Substitutions in a minibinder against a Chitinophaga heme-binding protein

The target is a heme-binding protein from Chitinophaga: MHTRDIECCFRTENLFRVLQIAVRKAASIQVPISVCIADASGLSLAFLRMDGASLVSVDLAQKKAYTAAMFKMATKDLGAFRQPAASFPMETILGGKIVTFGGGIPLLYNDHLIGAIGVSGSRAEQDHEIAQAAADAFPDIAC

The starting design, an 83-residue minibinder, is the first reference: SREFEEKTGKAFSRIHNFLADRATPESRRQFFFHLIIAIREKPTKTLLIGARATREFLKTPKAKANAQFRSLAEEFLAAVDAQ

All structures and outcomes here are predictions, and none rests on a binding measurement.

Changing the binder's alanine 11 to glutamate, in helix 1, gives a variant that ranks worse than the reference and is set aside. Ala11 rests against the target's Phe81, whereas the glutamate variant cannot be placed on the target with confidence. A larger, charged side chain probably fits poorly beside this aromatic ring.

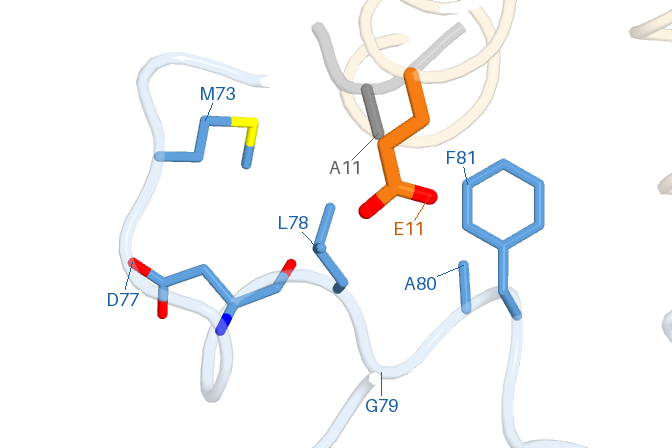
Alanine 11 to glutamate near target Met73, Asp77 and Phe81, with the old side chain in gray, the new one in orange and target residues in blue. These views use one predicted model apiece and draw its polar contacts as dashes; a bond that most other predictions lack is treated as absent in the text.

In helix 2, alanine 38 to glutamate is expected to reduce affinity, so the reference stands. Ala38 only grazes the target's Ser87, yet with glutamate no reliable complex emerges. So light a contact explains little, though there may be too little room for a long acidic side chain.

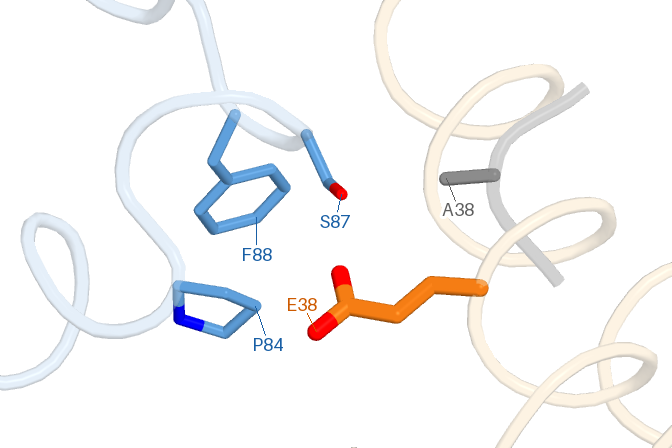
Alanine 38 to glutamate beside target Pro84, Ser87 and Phe88.

A variant combining phenylalanine 31 to methionine with leucine 35 to valine is predicted to bind worse and is dropped. Both original helix 2 residues lie against the target's Phe88, and Phe31 also meets its Ile93. The variant's binding position is uncertain. It may offer Phe88 less nonpolar cover, but the effects of the two substitutions cannot be separated.

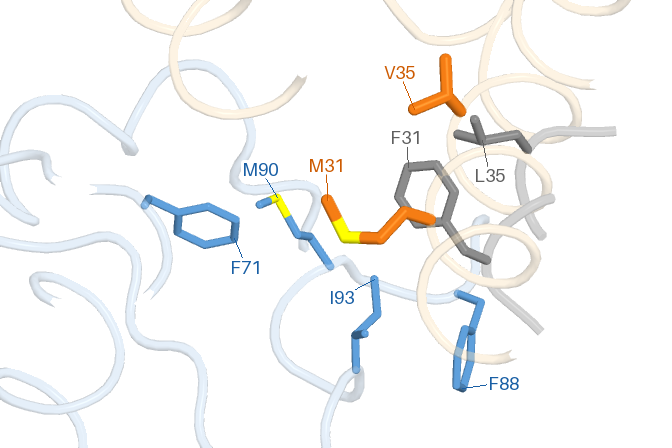
Phenylalanine 31 to methionine and leucine 35 to valine, with target Phe71, Phe88, Met90 and Ile93.

With isoleucine 15 to alanine, in helix 1, the design comes out ahead in the prediction and becomes the reference. Ile15 contacts the target's Phe71, Phe81 and Met90, while alanine keeps only the two rings. Elsewhere, binder Arg22 reaches target Met70, and binder Ser27 and Gln30 engage target Ile93, although the binder's Phe4 and Leu47 lose contacts. The smaller side chain seems to let the helices settle differently against the target.

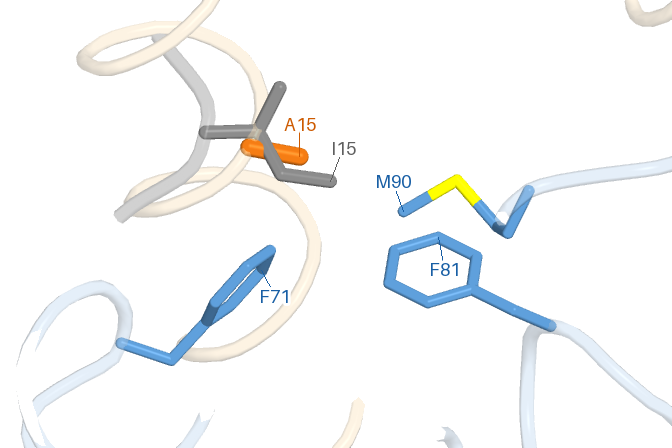
Isoleucine 15 to alanine among target Phe71, Phe81 and Met90.

Next door, arginine 14 to isoleucine is expected to make a much weaker binder and is not kept. Arg14 lies along the target's Phe71 and Lys72 and hydrogen bonds to the Phe71 backbone. With isoleucine, no dependable bound arrangement appears. One possible cause is shape, since isoleucine branches right beside the helix backbone and cannot bend away as arginine can.

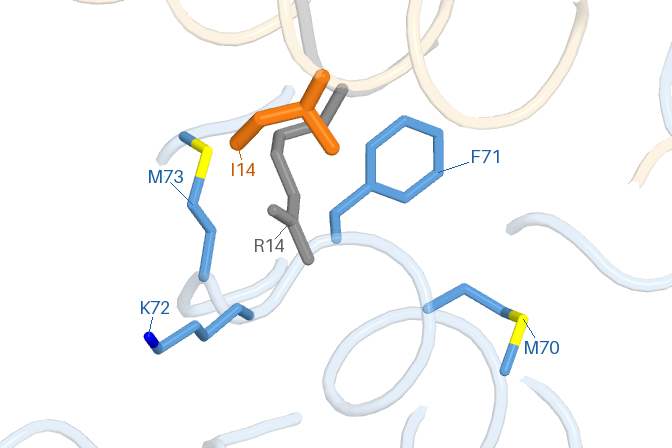
Arginine 14 to isoleucine beside target Met70, Phe71, Lys72 and Met73.

Glutamate 41 to lysine, in helix 2, is expected to enhance affinity and is carried forward. Neither residue makes a lasting contact with the target, so the contacts do not explain the gain. The charge reversal might act at a distance or within the binder itself.

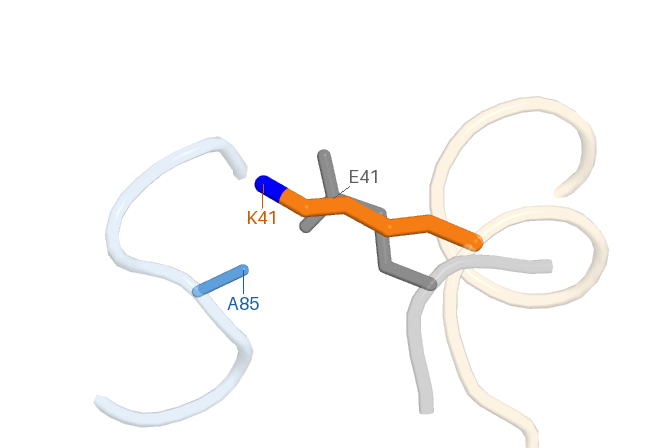
Glutamate 41 to lysine, with target Ala85.

Together, phenylalanine 18 to tyrosine and arginine 22 to histidine rank better, and both helix 1 substitutions enter the reference. Tyr18 retains phenylalanine's contacts with target Met70 and Leu94, adds target Tyr66 and Ile98, and hydrogen bonds to Tyr66. His22 stays against Met70 but lacks arginine's hydrogen bond to the backbone of target Ser41. A ring with a polar tip plausibly suits this patch, though neither substitution is tested alone.

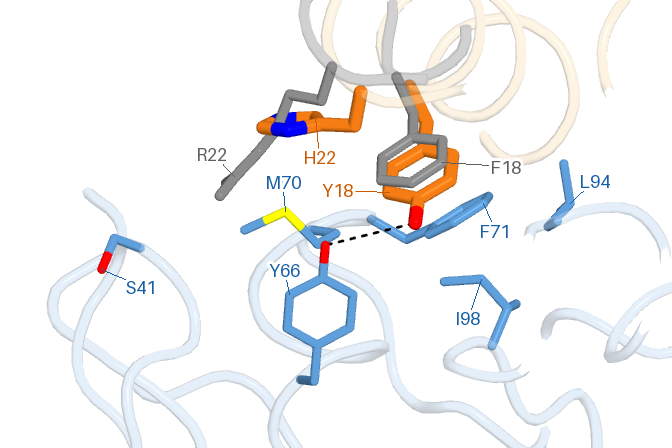
Phenylalanine 18 to tyrosine and arginine 22 to histidine, with target Ser41, Tyr66, Met70, Leu94 and Ile98.

Lysine 7 to histidine, early in helix 1, comes out behind in the prediction, and lysine stays. Lys7 forms a salt bridge with the target's Asp77, despite the positive target Lys76 nearby. Histidine, shorter and mostly neutral, still touches Asp77 but loses the bridge, which likely accounts for the decline. A hydrogen bond from binder Lys10 to the backbone of target Lys72 also disappears.

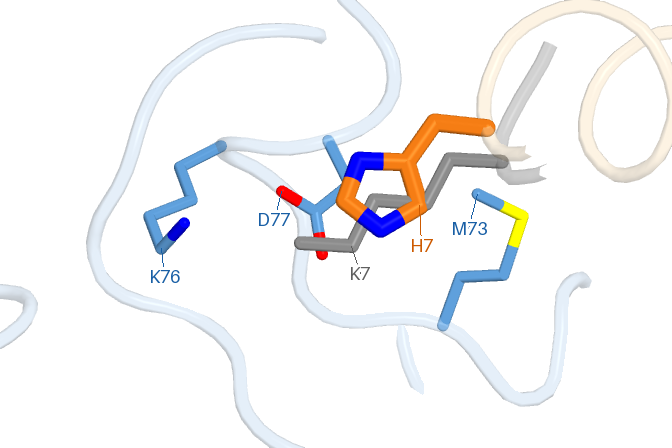
Lysine 7 to histidine near target Met73, Lys76 and Asp77.

Pairing arginine 14 to lysine with alanine 15 to arginine yields a variant predicted to bind far worse, and neither is retained. In the reference, both positions touch target Phe71, Arg14 hydrogen bonds to the backbone of target Met70, and Ala15 meets target Phe81. The variant finds no convincing placement. A long, charged residue between these rings is a likely cause, but Lys14 may contribute.

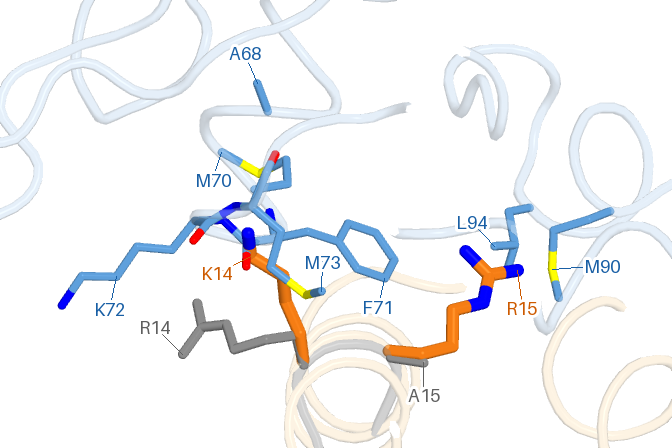
Arginine 14 to lysine and alanine 15 to arginine, overlaid on the reference pose, with target Met70, Phe71, Met90 and Leu94.

The variant with serine 27 to glutamine, in helix 2, is expected to be a stronger binder and takes over as the reference. Serine's hydrogen bond to the backbone of target Ile93 gives way to packing against target Leu94, suggesting that the longer reach is useful. Binder Arg14 also gains contact with target Met73, while binder Lys10 loses its backbone hydrogen bond to target Lys72.

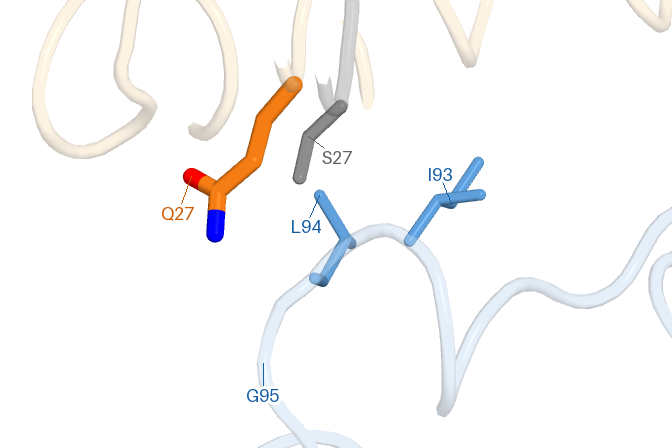
Serine 27 to glutamine beside target Ile93, Leu94 and Gly95.

Arginine 14 to alanine ranks about the same, leaving the reference unchanged. Alanine still touches the target's Phe71 but gives up the contact with its Met73 and the hydrogen bonds to its Met70 and Phe71 backbones. These interactions appear dispensable, which suggests that isoleucine's difficulty here lies in its shape.

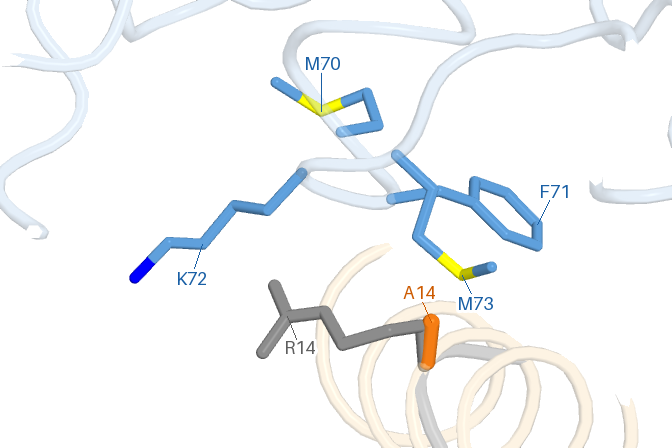
Arginine 14 to alanine, with target Met70, Phe71, Lys72 and Met73.

Phenylalanine 12 to threonine, in helix 1, is expected to reduce affinity sharply and is discarded. Phe12 sits against the target's Phe81, which the small, polar threonine hardly reaches. Packing between the two rings therefore looks like an important part of the interface.

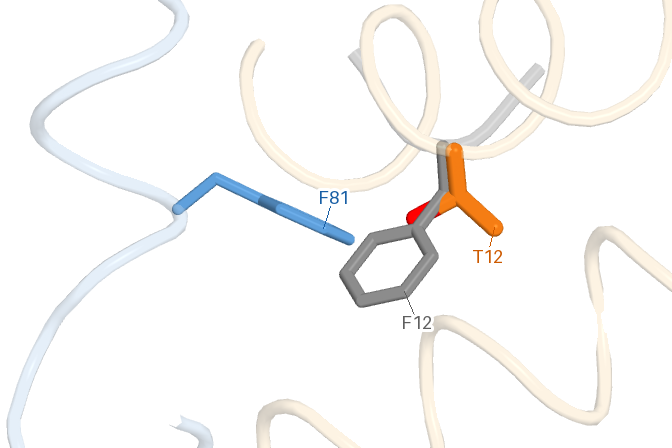
Phenylalanine 12 to threonine next to target Phe81.

A variant carrying alanine 20 to leucine in helix 1 and phenylalanine 33 to lysine in helix 2 is predicted to bind better and becomes the reference. Neither position has a consistent target contact before or after, and binder Thr8 and Arg14 lose interactions, so the contacts leave the result unexplained. Either substitution might benefit the binder's own fold or surface.

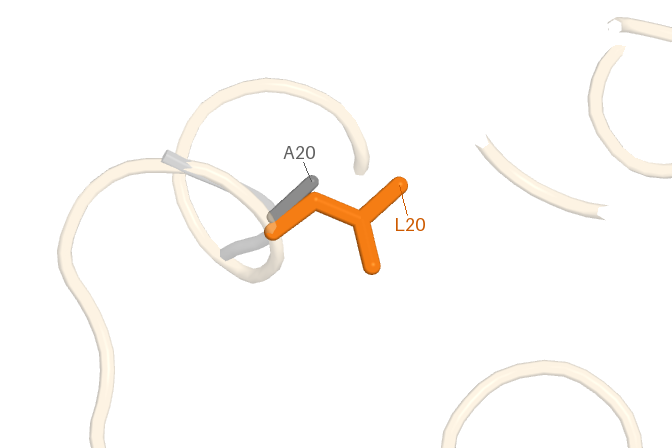
Alanine 20 to leucine, with no target residue near enough to be drawn.

Glutamine 30 to leucine, in helix 2, comes out about level in the prediction and is not adopted. Both side chains lean on the target's Ile93, so a more hydrophobic partner seems to add little. Shifts elsewhere, including new hydrogen bonds from binder Arg14 to the target backbone, bring no net gain.

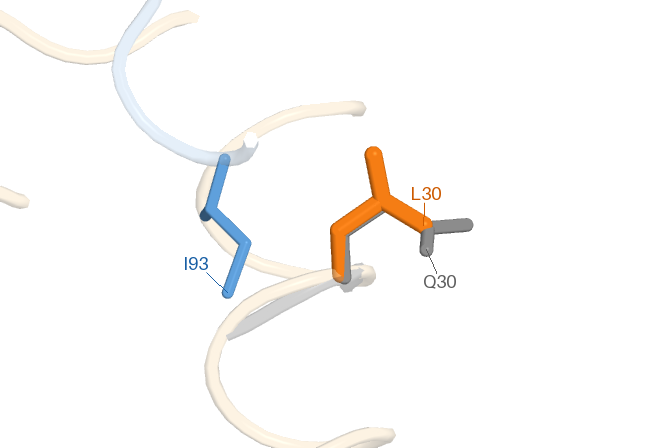
Glutamine 30 to leucine beside target Ile93.

One helical turn along, histidine 34 to tyrosine is predicted to bind about equally well, and histidine remains. Either ring contacts the target's Phe88, Pro89 and Ile93. This surface apparently accepts both flat side chains without rewarding the larger one.

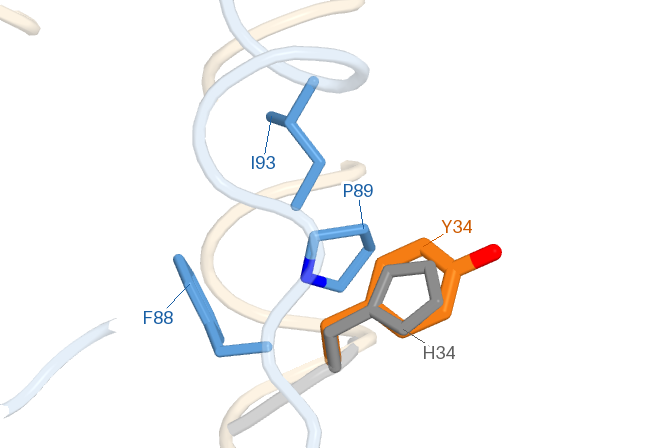
Histidine 34 to tyrosine, with target Phe88, Pro89 and Ile93.

Arginine 14 to methionine is expected to leave affinity about unchanged, so the reference holds. Methionine keeps arginine's contacts with target Phe71 and Lys72 and removes a positive charge close to that lysine. A flexible, unbranched chain seems acceptable here with or without a charge.

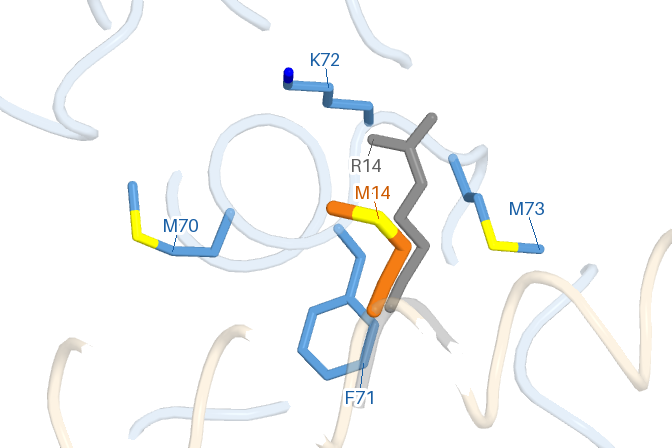
Arginine 14 to methionine near target Met70, Phe71, Lys72 and Met73.

Lysine 7 to methionine, together with histidine 34 to asparagine, ranks worse and is not carried forward. Met7 touches the target's Met73 and Asp77 but cannot form the salt bridge. Asn34 keeps target Phe88 and Ile93 while losing Pro89. Either loss could matter, although the missing bridge echoes the result with histidine at position 7.

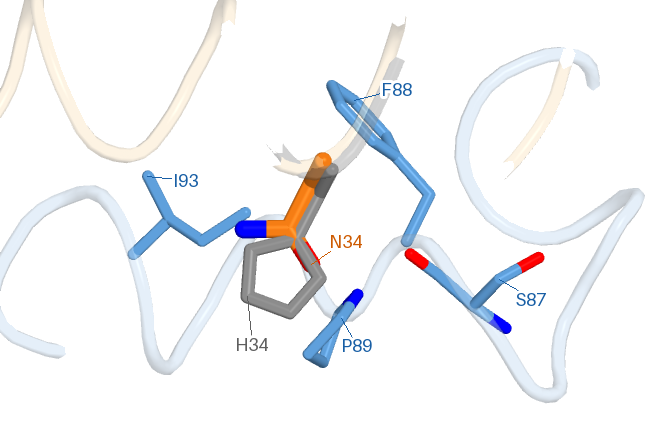
Histidine 34 to asparagine beside target Ser87, Phe88, Pro89 and Ile93.

With alanine 11 to phenylalanine, the design comes out far behind in the prediction, and alanine is retained. Ala11 touches target Met73 and Phe81, and the new ring also reaches target Phe71, Leu78 and Met90. However, binder Phe12 and Ala15 both lose their hold on Phe81. The bulky ring appears to win its contacts by displacing more valuable ones.

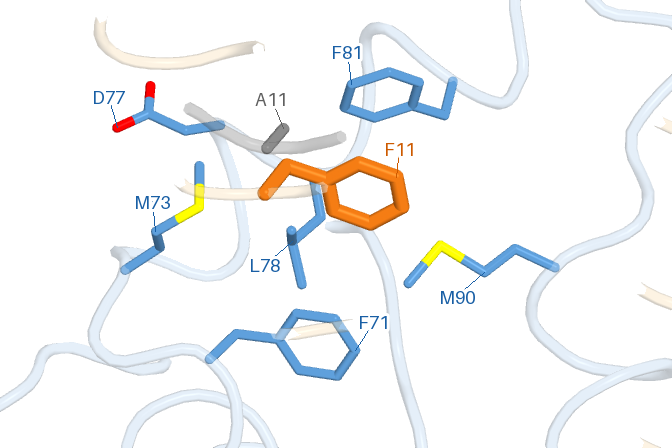
Alanine 11 to phenylalanine among target Phe71, Met73, Leu78, Phe81 and Met90.

Combining tyrosine 18 to glycine with threonine 46 to phenylalanine is expected to give a far weaker binder, and the reference stays. Tyr18 hydrogen bonds to target Tyr66 and contacts that ring as well as target Met70, Phe71, Leu94 and Ile98. Thr46, in helix 3, touches target Ala80. The variant has no well-defined bound position. Glycine removes the side chain and can loosen a helix, while phenylalanine may crowd Ala80, so either could be responsible.

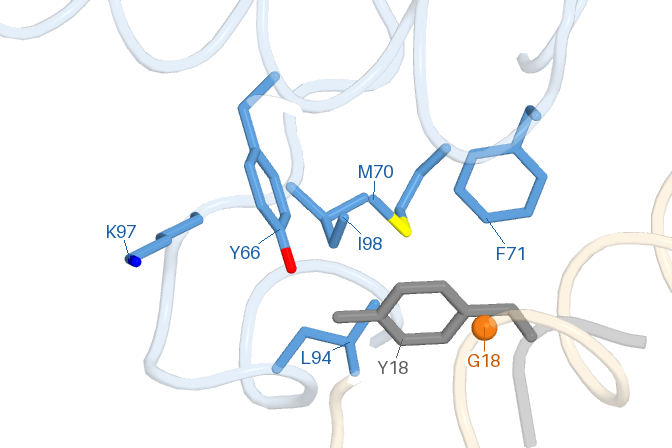
Tyrosine 18 to glycine, with target Tyr66, Met70, Phe71, Leu94 and Ile98.

The best design overall ranks far better than the start and has a confidently predicted interface. It carries isoleucine 15 to alanine, phenylalanine 18 to tyrosine, alanine 20 to leucine, arginine 22 to histidine, serine 27 to glutamine, phenylalanine 33 to lysine and glutamate 41 to lysine.

Its sequence is: SREFEEKTGKAFSRAHNYLLDHATPEQRRQFFKHLIIAIRKKPTKTLLIGARATREFLKTPKAKANAQFRSLAEEFLAAVDAQ

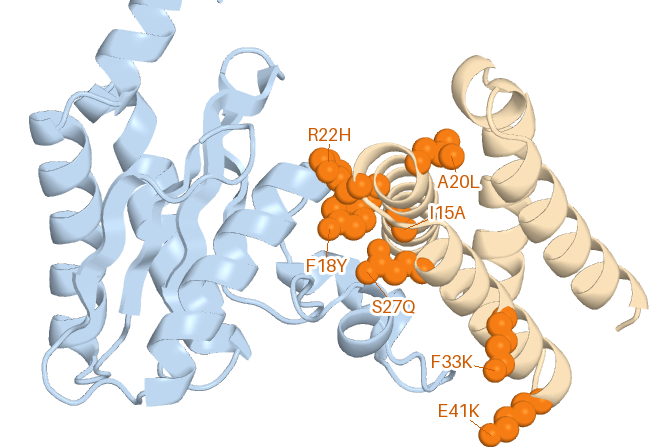
The whole final complex, with the target in pale blue, the binder in pale orange and side chains that differ from the start as orange spheres.

The predictions favor a binder that covers a largely hydrophobic target surface with helices 1 and 2, matching side-chain size to the available space. On helix 1, this means alanines at 11 and 15 and an aromatic ring at 12, all against the target's Phe81. Lysine at 7 supplies a salt bridge to target Asp77. Tyrosine at 18, favored together with histidine at 22, covers the patch around target Met70 and Leu94 and hydrogen bonds to target Tyr66.

On helix 2, the predictions favor glutamine at 27 and the large nonpolar pair Phe31 and Leu35 against target Phe88. Binder position 34 accepts histidine or tyrosine, and position 30 glutamine or leucine, much as position 14 on helix 1 accepts arginine, alanine or methionine. The binder's Lys41, and Leu20 with Lys33, are favored without steady target contacts.

The changes to avoid are bulky or charged residues at binder positions 11 and 15, isoleucine at 14, glutamate at 38, and loss of the salt bridge at 7 or the ring at 12, and probably the ring at 18 as well.